# Designing a minibinder against a Pasteurellaceae LysM domain protein

The target is a LysM domain protein from Pasteurellaceae.

Target sequence: MGLFDFVGEIGRKLFSKKEDAAEAVTKHLNEDNPGLENVVVKVEDGVAFIEGNAESASALEKAVLMVGNVEGITSVNVDKVVIKSGESLAGDDEFYVIQKGDTLWKIAEKTYGNGAKYTAIVDANKEVIKDADKIFPGQKIRLPKAL

Starting minibinder: DLFLRNPRLARLAFRFLAKHPEYGPLFHERALRVARTKEGREALRNVLKVFKRMENGPRAGRDMIEDSIRKAEQ

Predicted starting complex, target first:
Amino acid sequence: MGLFDFVGEIGRKLFSKKEDAAEAVTKHLNEDNPGLENVVVKVEDGVAFIEGNAESASALEKAVLMVGNVEGITSVNVDKVVIKSGESLAGDDEFYVIQKGDTLWKIAEKTYGNGAKYTAIVDANKEVIKDADKIFPGQKIRLPKAL
Amino acid sequence: DLFLRNPRLARLAFRFLAKHPEYGPLFHERALRVARTKEGREALRNVLKVFKRMENGPRAGRDMIEDSIRKAEQ
Repeated sequence: MGLFDFVGEIGRKLFSKKEDAAEAVTKHLNEDNPGLENVVVKVEDGVAFIEGNAESASALEKAVLMVGNVEGITSVNVDKVVIKSGESLAGDDEFYVIQKGDTLWKIAEKTYGNGAKYTAIVDANKEVIKDADKIFPGQKIRLPKAL
Repeated sequence: DLFLRNPRLARLAFRFLAKHPEYGPLFHERALRVARTKEGREALRNVLKVFKRMENGPRAGRDMIEDSIRKAEQ
């Protein structure tokens, strides 16, 4: 599963009614905005359409993770986002969907052969992981490649 | 370290670690050191029992402690 596809039944609950989704998700993104300007999020049939200007590819990637990990969102579209730096979203990092019973330690042990490297996972996902012990099944995270 | 032998202190220290992951290598090194003795491993197992009873207990901390015990017994 790549960056733009998400598990809709899982994630942070920000809205209950479909007509509230766009406002709730836009507010969510702006509360911890990773570097987007003039941002608007529209939501239709579980697809979140981000519009605006991202200061970098990294900023946009973080916004996609923040928006996509919201309950009810199954994919994120960024066709109308301009990246000021001219960077591409095609990075070398891998993405992982957290499973029931996972801990960041166990994920790091399996991924890197060293559970202690879970601290690097937290560092790579500061926008969606504020506490290493507060993760949930269905959450998508970045697994840094270079460790 | 004395905090790894006292479940109450360990709980506080590992809650701090969850929000400050830069200290992870230090905590791991200290857990590995405590695990070198039978008495140390028993103290760590007592910490694990306390963590497992907590609904929102330290999860990465449990795994770190379990790993340290397991490595010492290999």

Every structure and outcome described here comes from computation, and none reflects a measured affinity.

1. D63I underperforms the starting design in silico by a wide margin. The original aspartate, on helix 4 of the binder, forms a hydrogen bond with target T103 and rests against target W105. With isoleucine there, the binder cannot be placed on the target with confidence. An isoleucine side chain is unable to form hydrogen bonds, so a plausible reading is that this spot needs a polar partner for the threonine hydroxyl. The starting design remains the current lead.

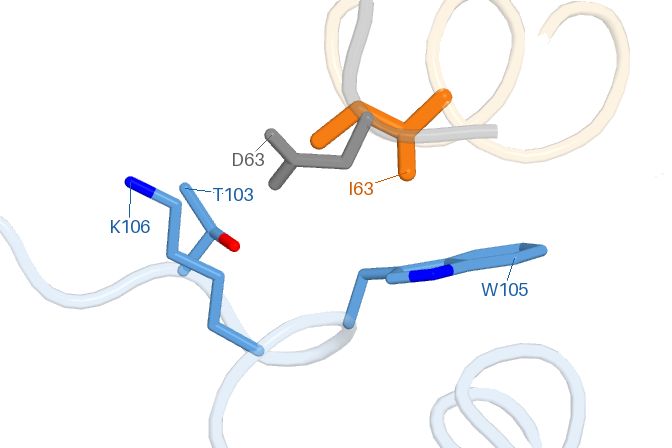
D63I is shown near target T103, W105 and K106, with the old side chain in gray, the new one in orange and the target's residues in blue. Only one of the repeated predictions is pictured each time, with dashes for its possible hydrogen bonds; the discussion ignores those that don't recur across predictions.

2. For A18Y, the predicted effect is strongly negative. A18, on binder helix 1, lies against target D133, and its backbone forms a hydrogen bond with the backbone of target A132. The mutant yields no reliable model of the complex. A bond between backbones requires the chains to come very close, which suggests that there is room for a methyl group here but too little for an aromatic ring. The change is dropped.

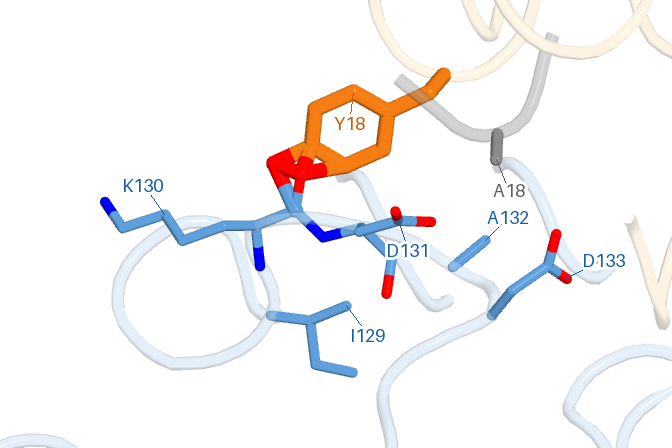
A18Y is shown beside the target stretch from I129 to D133.

3. With G24S, predicted binding is improved. The glycine on binder helix 2 only grazes target T119, whereas serine sits against target Y118 and forms a hydrogen bond with it. A small hydroxyl side chain appears to fill unused space while giving the tyrosine a polar partner. Elsewhere, binder R15 loses its salt bridges to target D131 and D133, but also its proximity to the like-charged target K134, so those bridges seem dispensable. This mutant becomes the current lead.

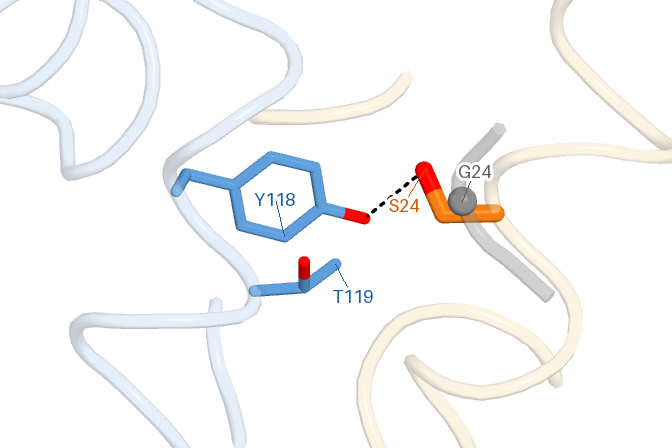
G24S is shown with target Y118 and T119.

4. P21S sharply reduces predicted binding relative to the current lead. The proline, on binder helix 2, nestles against target T119 and V122, and once it is replaced the binder's position on the target becomes uncertain. Proline offers a compact nonpolar ring that suits the methyl groups of threonine and valine, and it also restricts the backbone. Serine does neither, and either loss could be responsible. P21 stays.

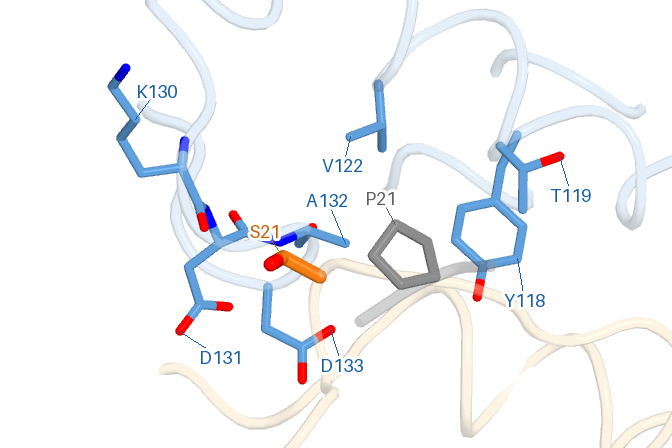
P21S, with the mutant laid onto the earlier design's pose, is shown near target Y118, T119, V122 and K130 to D133.

5. N46A leaves predicted binding essentially unchanged. Position 46 is on binder helix 3, and neither asparagine nor alanine makes lasting contact with the target, which fits a neutral result. A salt bridge does appear elsewhere, between binder R70 and target E109, but it brings no evident net benefit. The change is not carried forward.

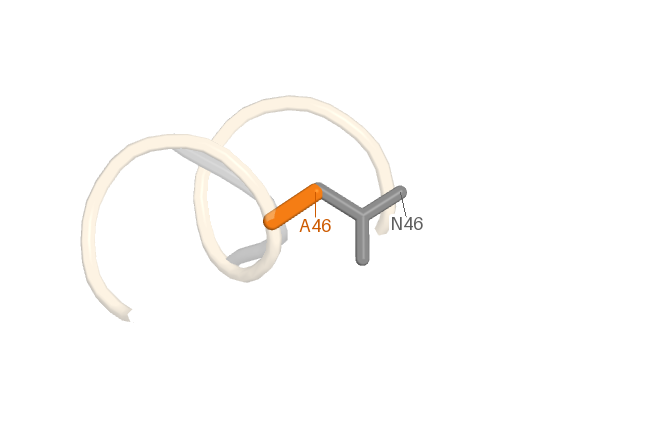
N46A is shown with no target residue close enough to be drawn.

6. The mutant A18K underperforms the current lead heavily in silico. A lysine might seem a good match for the nearby acidic target residues D131 and D133. Yet where alanine allows close contact with target D133 and a backbone hydrogen bond to target A132, lysine gives no dependable bound arrangement. As with tyrosine, size is the likely problem: a complementary charge is of little use if the side chain holds the backbones apart. Alanine is retained.

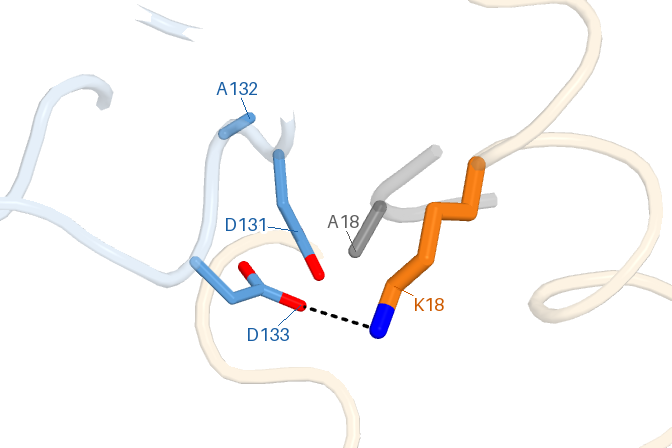
A18K is shown next to target D131, A132 and D133.

7. A18Y, now made on the lead that carries G24S, again has a large negative predicted effect. Alanine's snug fit against target A132 and D133 once more gives way to a complex that cannot be modelled with confidence. The hydrogen bond from binder S24 evidently does not compensate, which supports the idea of a local space limit at position 18. The lead stays as it is.

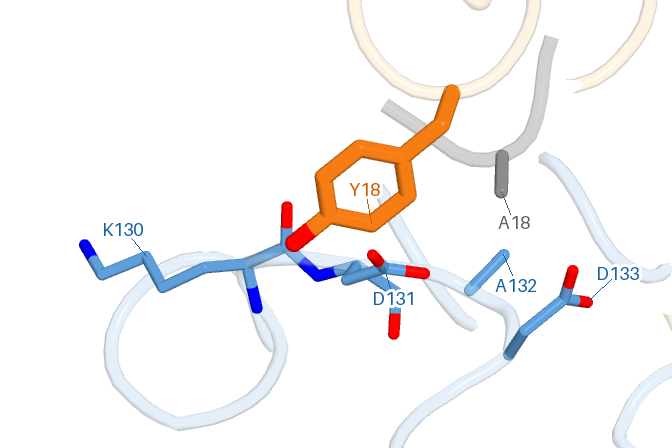
A18Y, with the mutant laid onto the earlier design's pose, is shown beside target K130, D131, A132 and D133.

8. A60N outperforms the current lead in silico. Alanine, on binder helix 4, touches target Y118 and bonds through its backbone to target D133. Asparagine keeps these contacts and adds hydrogen bonds to the backbone of target L104, W105 and A132, as well as to D133. Its amide can both donate and accept hydrogen bonds, which probably lets it link the target helix bearing W105 to the loop bearing D133. The change is kept, making G24S+A60N the current lead.

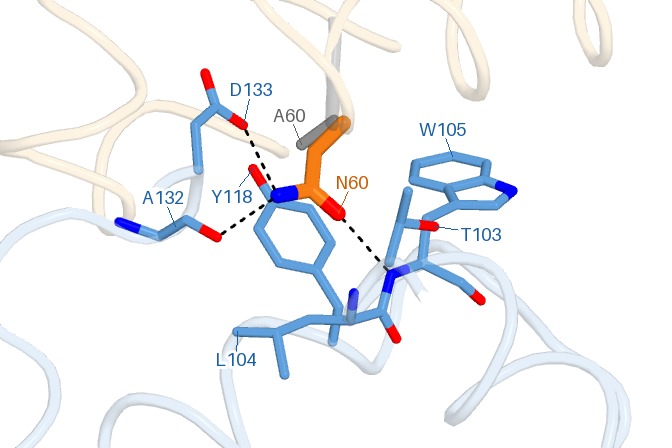
A60N is shown among target T103, L104, W105, Y118, A132 and D133.

9. Predicted binding is greatly reduced by F14N. This residue on binder helix 1 only brushes target D133, whether it is phenylalanine or asparagine, so its direct contacts do not explain the result. Farther away, binder R59 loses its hydrogen bonds to target D102 and D133, and binder D67 comes near the like-charged target E109. One possibility is that the large hydrophobic ring supports the binder's own fold and so helps position helix 4. F14 is kept.

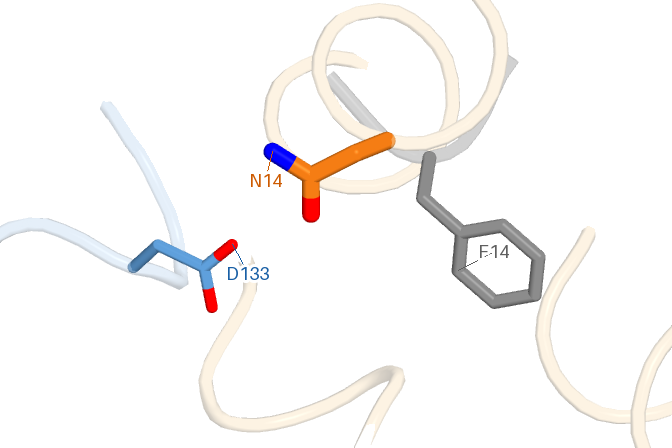
F14N is shown with target D133.

10. P58K has a strongly negative predicted effect. The proline sits in the binder loop just before helix 4 and makes only glancing contact with target D133. Lysine skims target G101, T103 and D133 without engaging them firmly. Binder K19 gains a salt bridge to target D131 and binder N60 gains contact with target W105, but the neighbouring binder R59 loses its hydrogen bonds to target D102 and D133. Proline's stiffness may be what sets up the start of helix 4. The mutant is set aside.

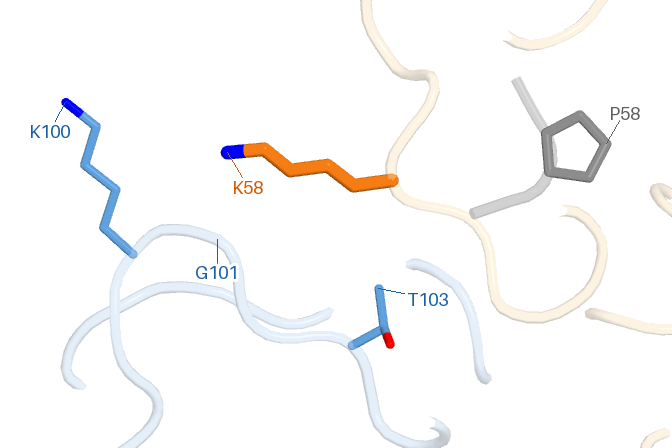
P58K, with the old binder laid onto the new pose, is shown near target K100, G101 and T103.

11. In silico, P21M falls far below the current lead. Proline leans on target V122, while methionine finds no consistent contact and the binder shifts on the target. Binder A18 loses its hold on target A132 and D133, and binder K19 parts from target D131, although binder N60 picks up contact with target W105. Since both small, polar serine and long, nonpolar methionine fare badly, proline's shape and rigidity probably matter more than hydrophobicity alone. The lead keeps its proline.

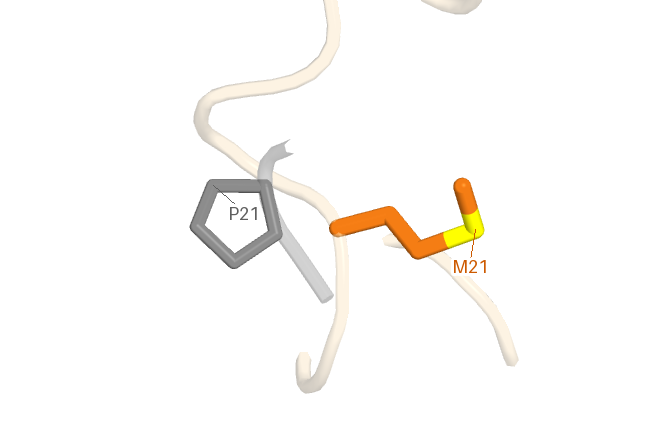
P21M is shown with the old binder laid onto the new pose and no target residue close enough to be drawn.

12. With S24Y, predicted binding is reduced. Tyrosine trades serine's hydrogen bond to target Y118 for one to target W105, and spreads across target W105, A116, Y118 and T119. Binder P21 and N60 gain contacts too. However, binder H28 and M64 both come away from target W105, binder K19 leaves target D131, and binder D67 approaches target E109, another negative charge. The large ring seems to win its contacts at the expense of existing ones, and S24 remains.

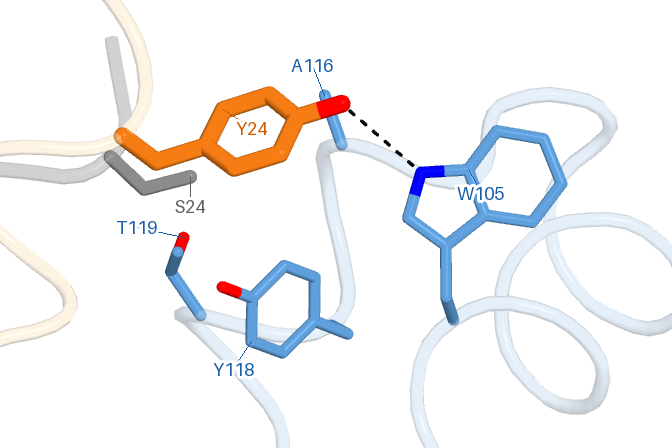
S24Y is shown with target W105, A116, Y118 and T119.

13. D63S performs about as well as the current lead in silico. Serine preserves the hydrogen bond to target T103 and the contact with target W105, while giving up contact with target K106. Set beside D63I, this suggests that the position needs hydrogen bonding more than negative charge. Elsewhere, binder N60 loses its side-chain hydrogen bonds to target A132 and D133, binder P21 gains contact with target Y118, and binder D67 nears target E109. These shifts may be minor or may offset each other. The change is not adopted.

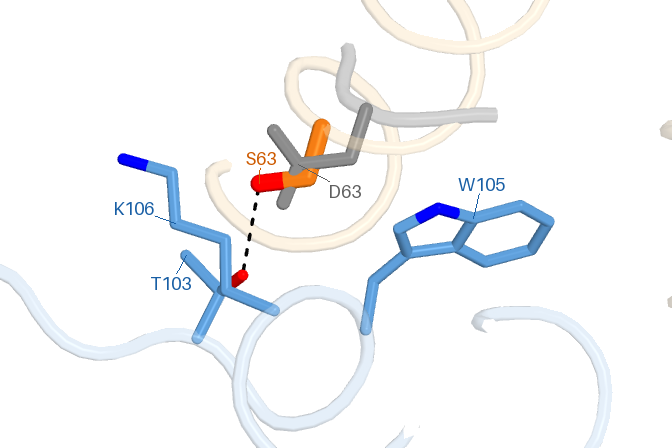
D63S is shown beside target T103, W105 and K106.

14. The predicted effect of R59A is roughly neutral. Arginine, on binder helix 4, forms a hydrogen bond with the backbone of target D102, lies along target T103 and bonds through its own backbone to target D133. Alanine has only faint contact with T103 and D133, and binder K19 also loses touch with target D131. The contacts do not explain why this costs so little. The result does suggest that the lost R59 bonds were not the main trouble in F14N or P58K. The lead keeps R59.

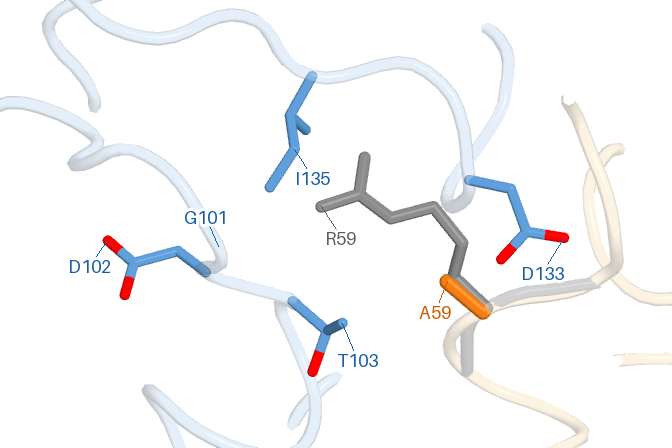
R59A is shown with target G101, D102, T103, D133 and I135.

15. N60F underperforms the current lead in silico. Phenylalanine presses against target Y118, A132 and D133 and keeps the bond from its own backbone to D133, but all the hydrogen bonds of the asparagine amide disappear. Binder A18 also loses contact with target D133, and binder R59 its bond to target D102. This site presents polar backbone groups, and a nonpolar ring probably covers them without satisfying them. Asparagine stays.

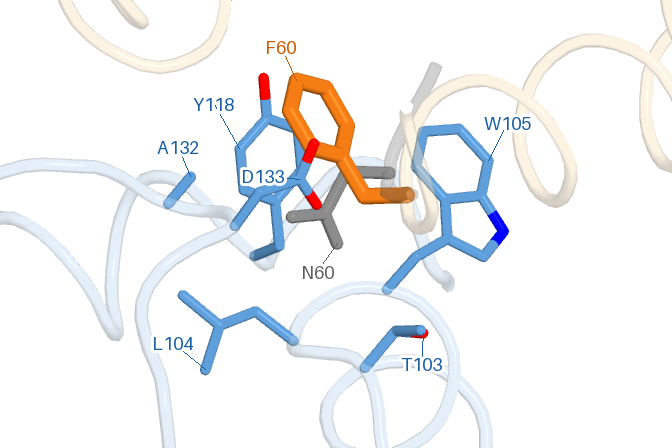
N60F is shown among target T103, L104, W105, Y118, A132 and D133.

16. For S24D, the predicted effect is negative. Like serine, aspartate sits against target Y118 and forms a hydrogen bond with it, and it also reaches target T119, so the contacts alone do not account for the drop. A carboxylate is harder to strip of water than a hydroxyl, and that cost may go unrepaid beside these uncharged residues. The change is dropped.

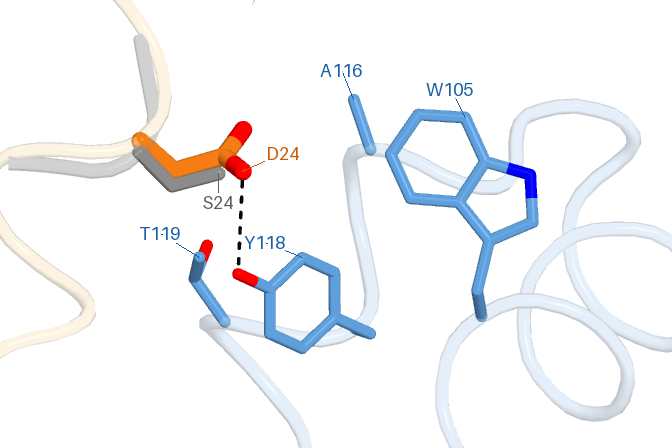
S24D is shown near target W105, A116, Y118 and T119.

The best design overall is G24S+A60N, which far outperforms the starting design in silico and has a confidently predicted interface.

Final sequence: DLFLRNPRLARLAFRFLAKHPEYSPLFHERALRVARTKEGREALRNVLKVFKRMENGPRNGRDMIEDSIRKAEQ

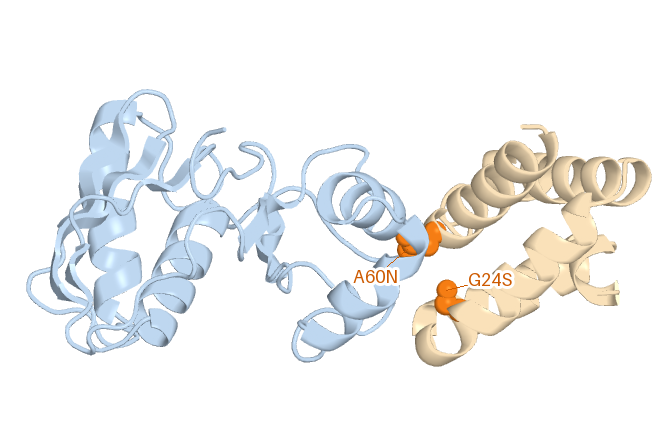
The whole final complex is shown with the target in pale blue, the binder in pale orange and the side chains changed by G24S+A60N as orange spheres.

The predictions favor a binder that covers target W105 and Y118 and fits closely against the target loop from D131 to D133. Compact, neutral, polar side chains supply the gains. Asparagine at binder position 60 bonds to the target backbone around L104, W105 and A132, and does better than alanine or phenylalanine. Serine at binder position 24 bonds to target Y118, and does better than glycine, bulky tyrosine or charged aspartate. Binder position 63 appears to need a hydrogen-bond partner for target T103, with aspartate or serine both serving, while binder H28, M64 and D67 surround target W105 in the model but were not themselves changed.

The predictions also favor keeping the binder's small A18, its prolines at 21 and 58, and F14, even though F14 and P58 hardly meet the target. Binder positions 46 and 59 each tolerate alanine. The things to avoid are bulk where the backbones meet, nonpolar side chains at the hydrogen-bonding positions 60 and 63, and the removal of residues that probably hold the binder in shape.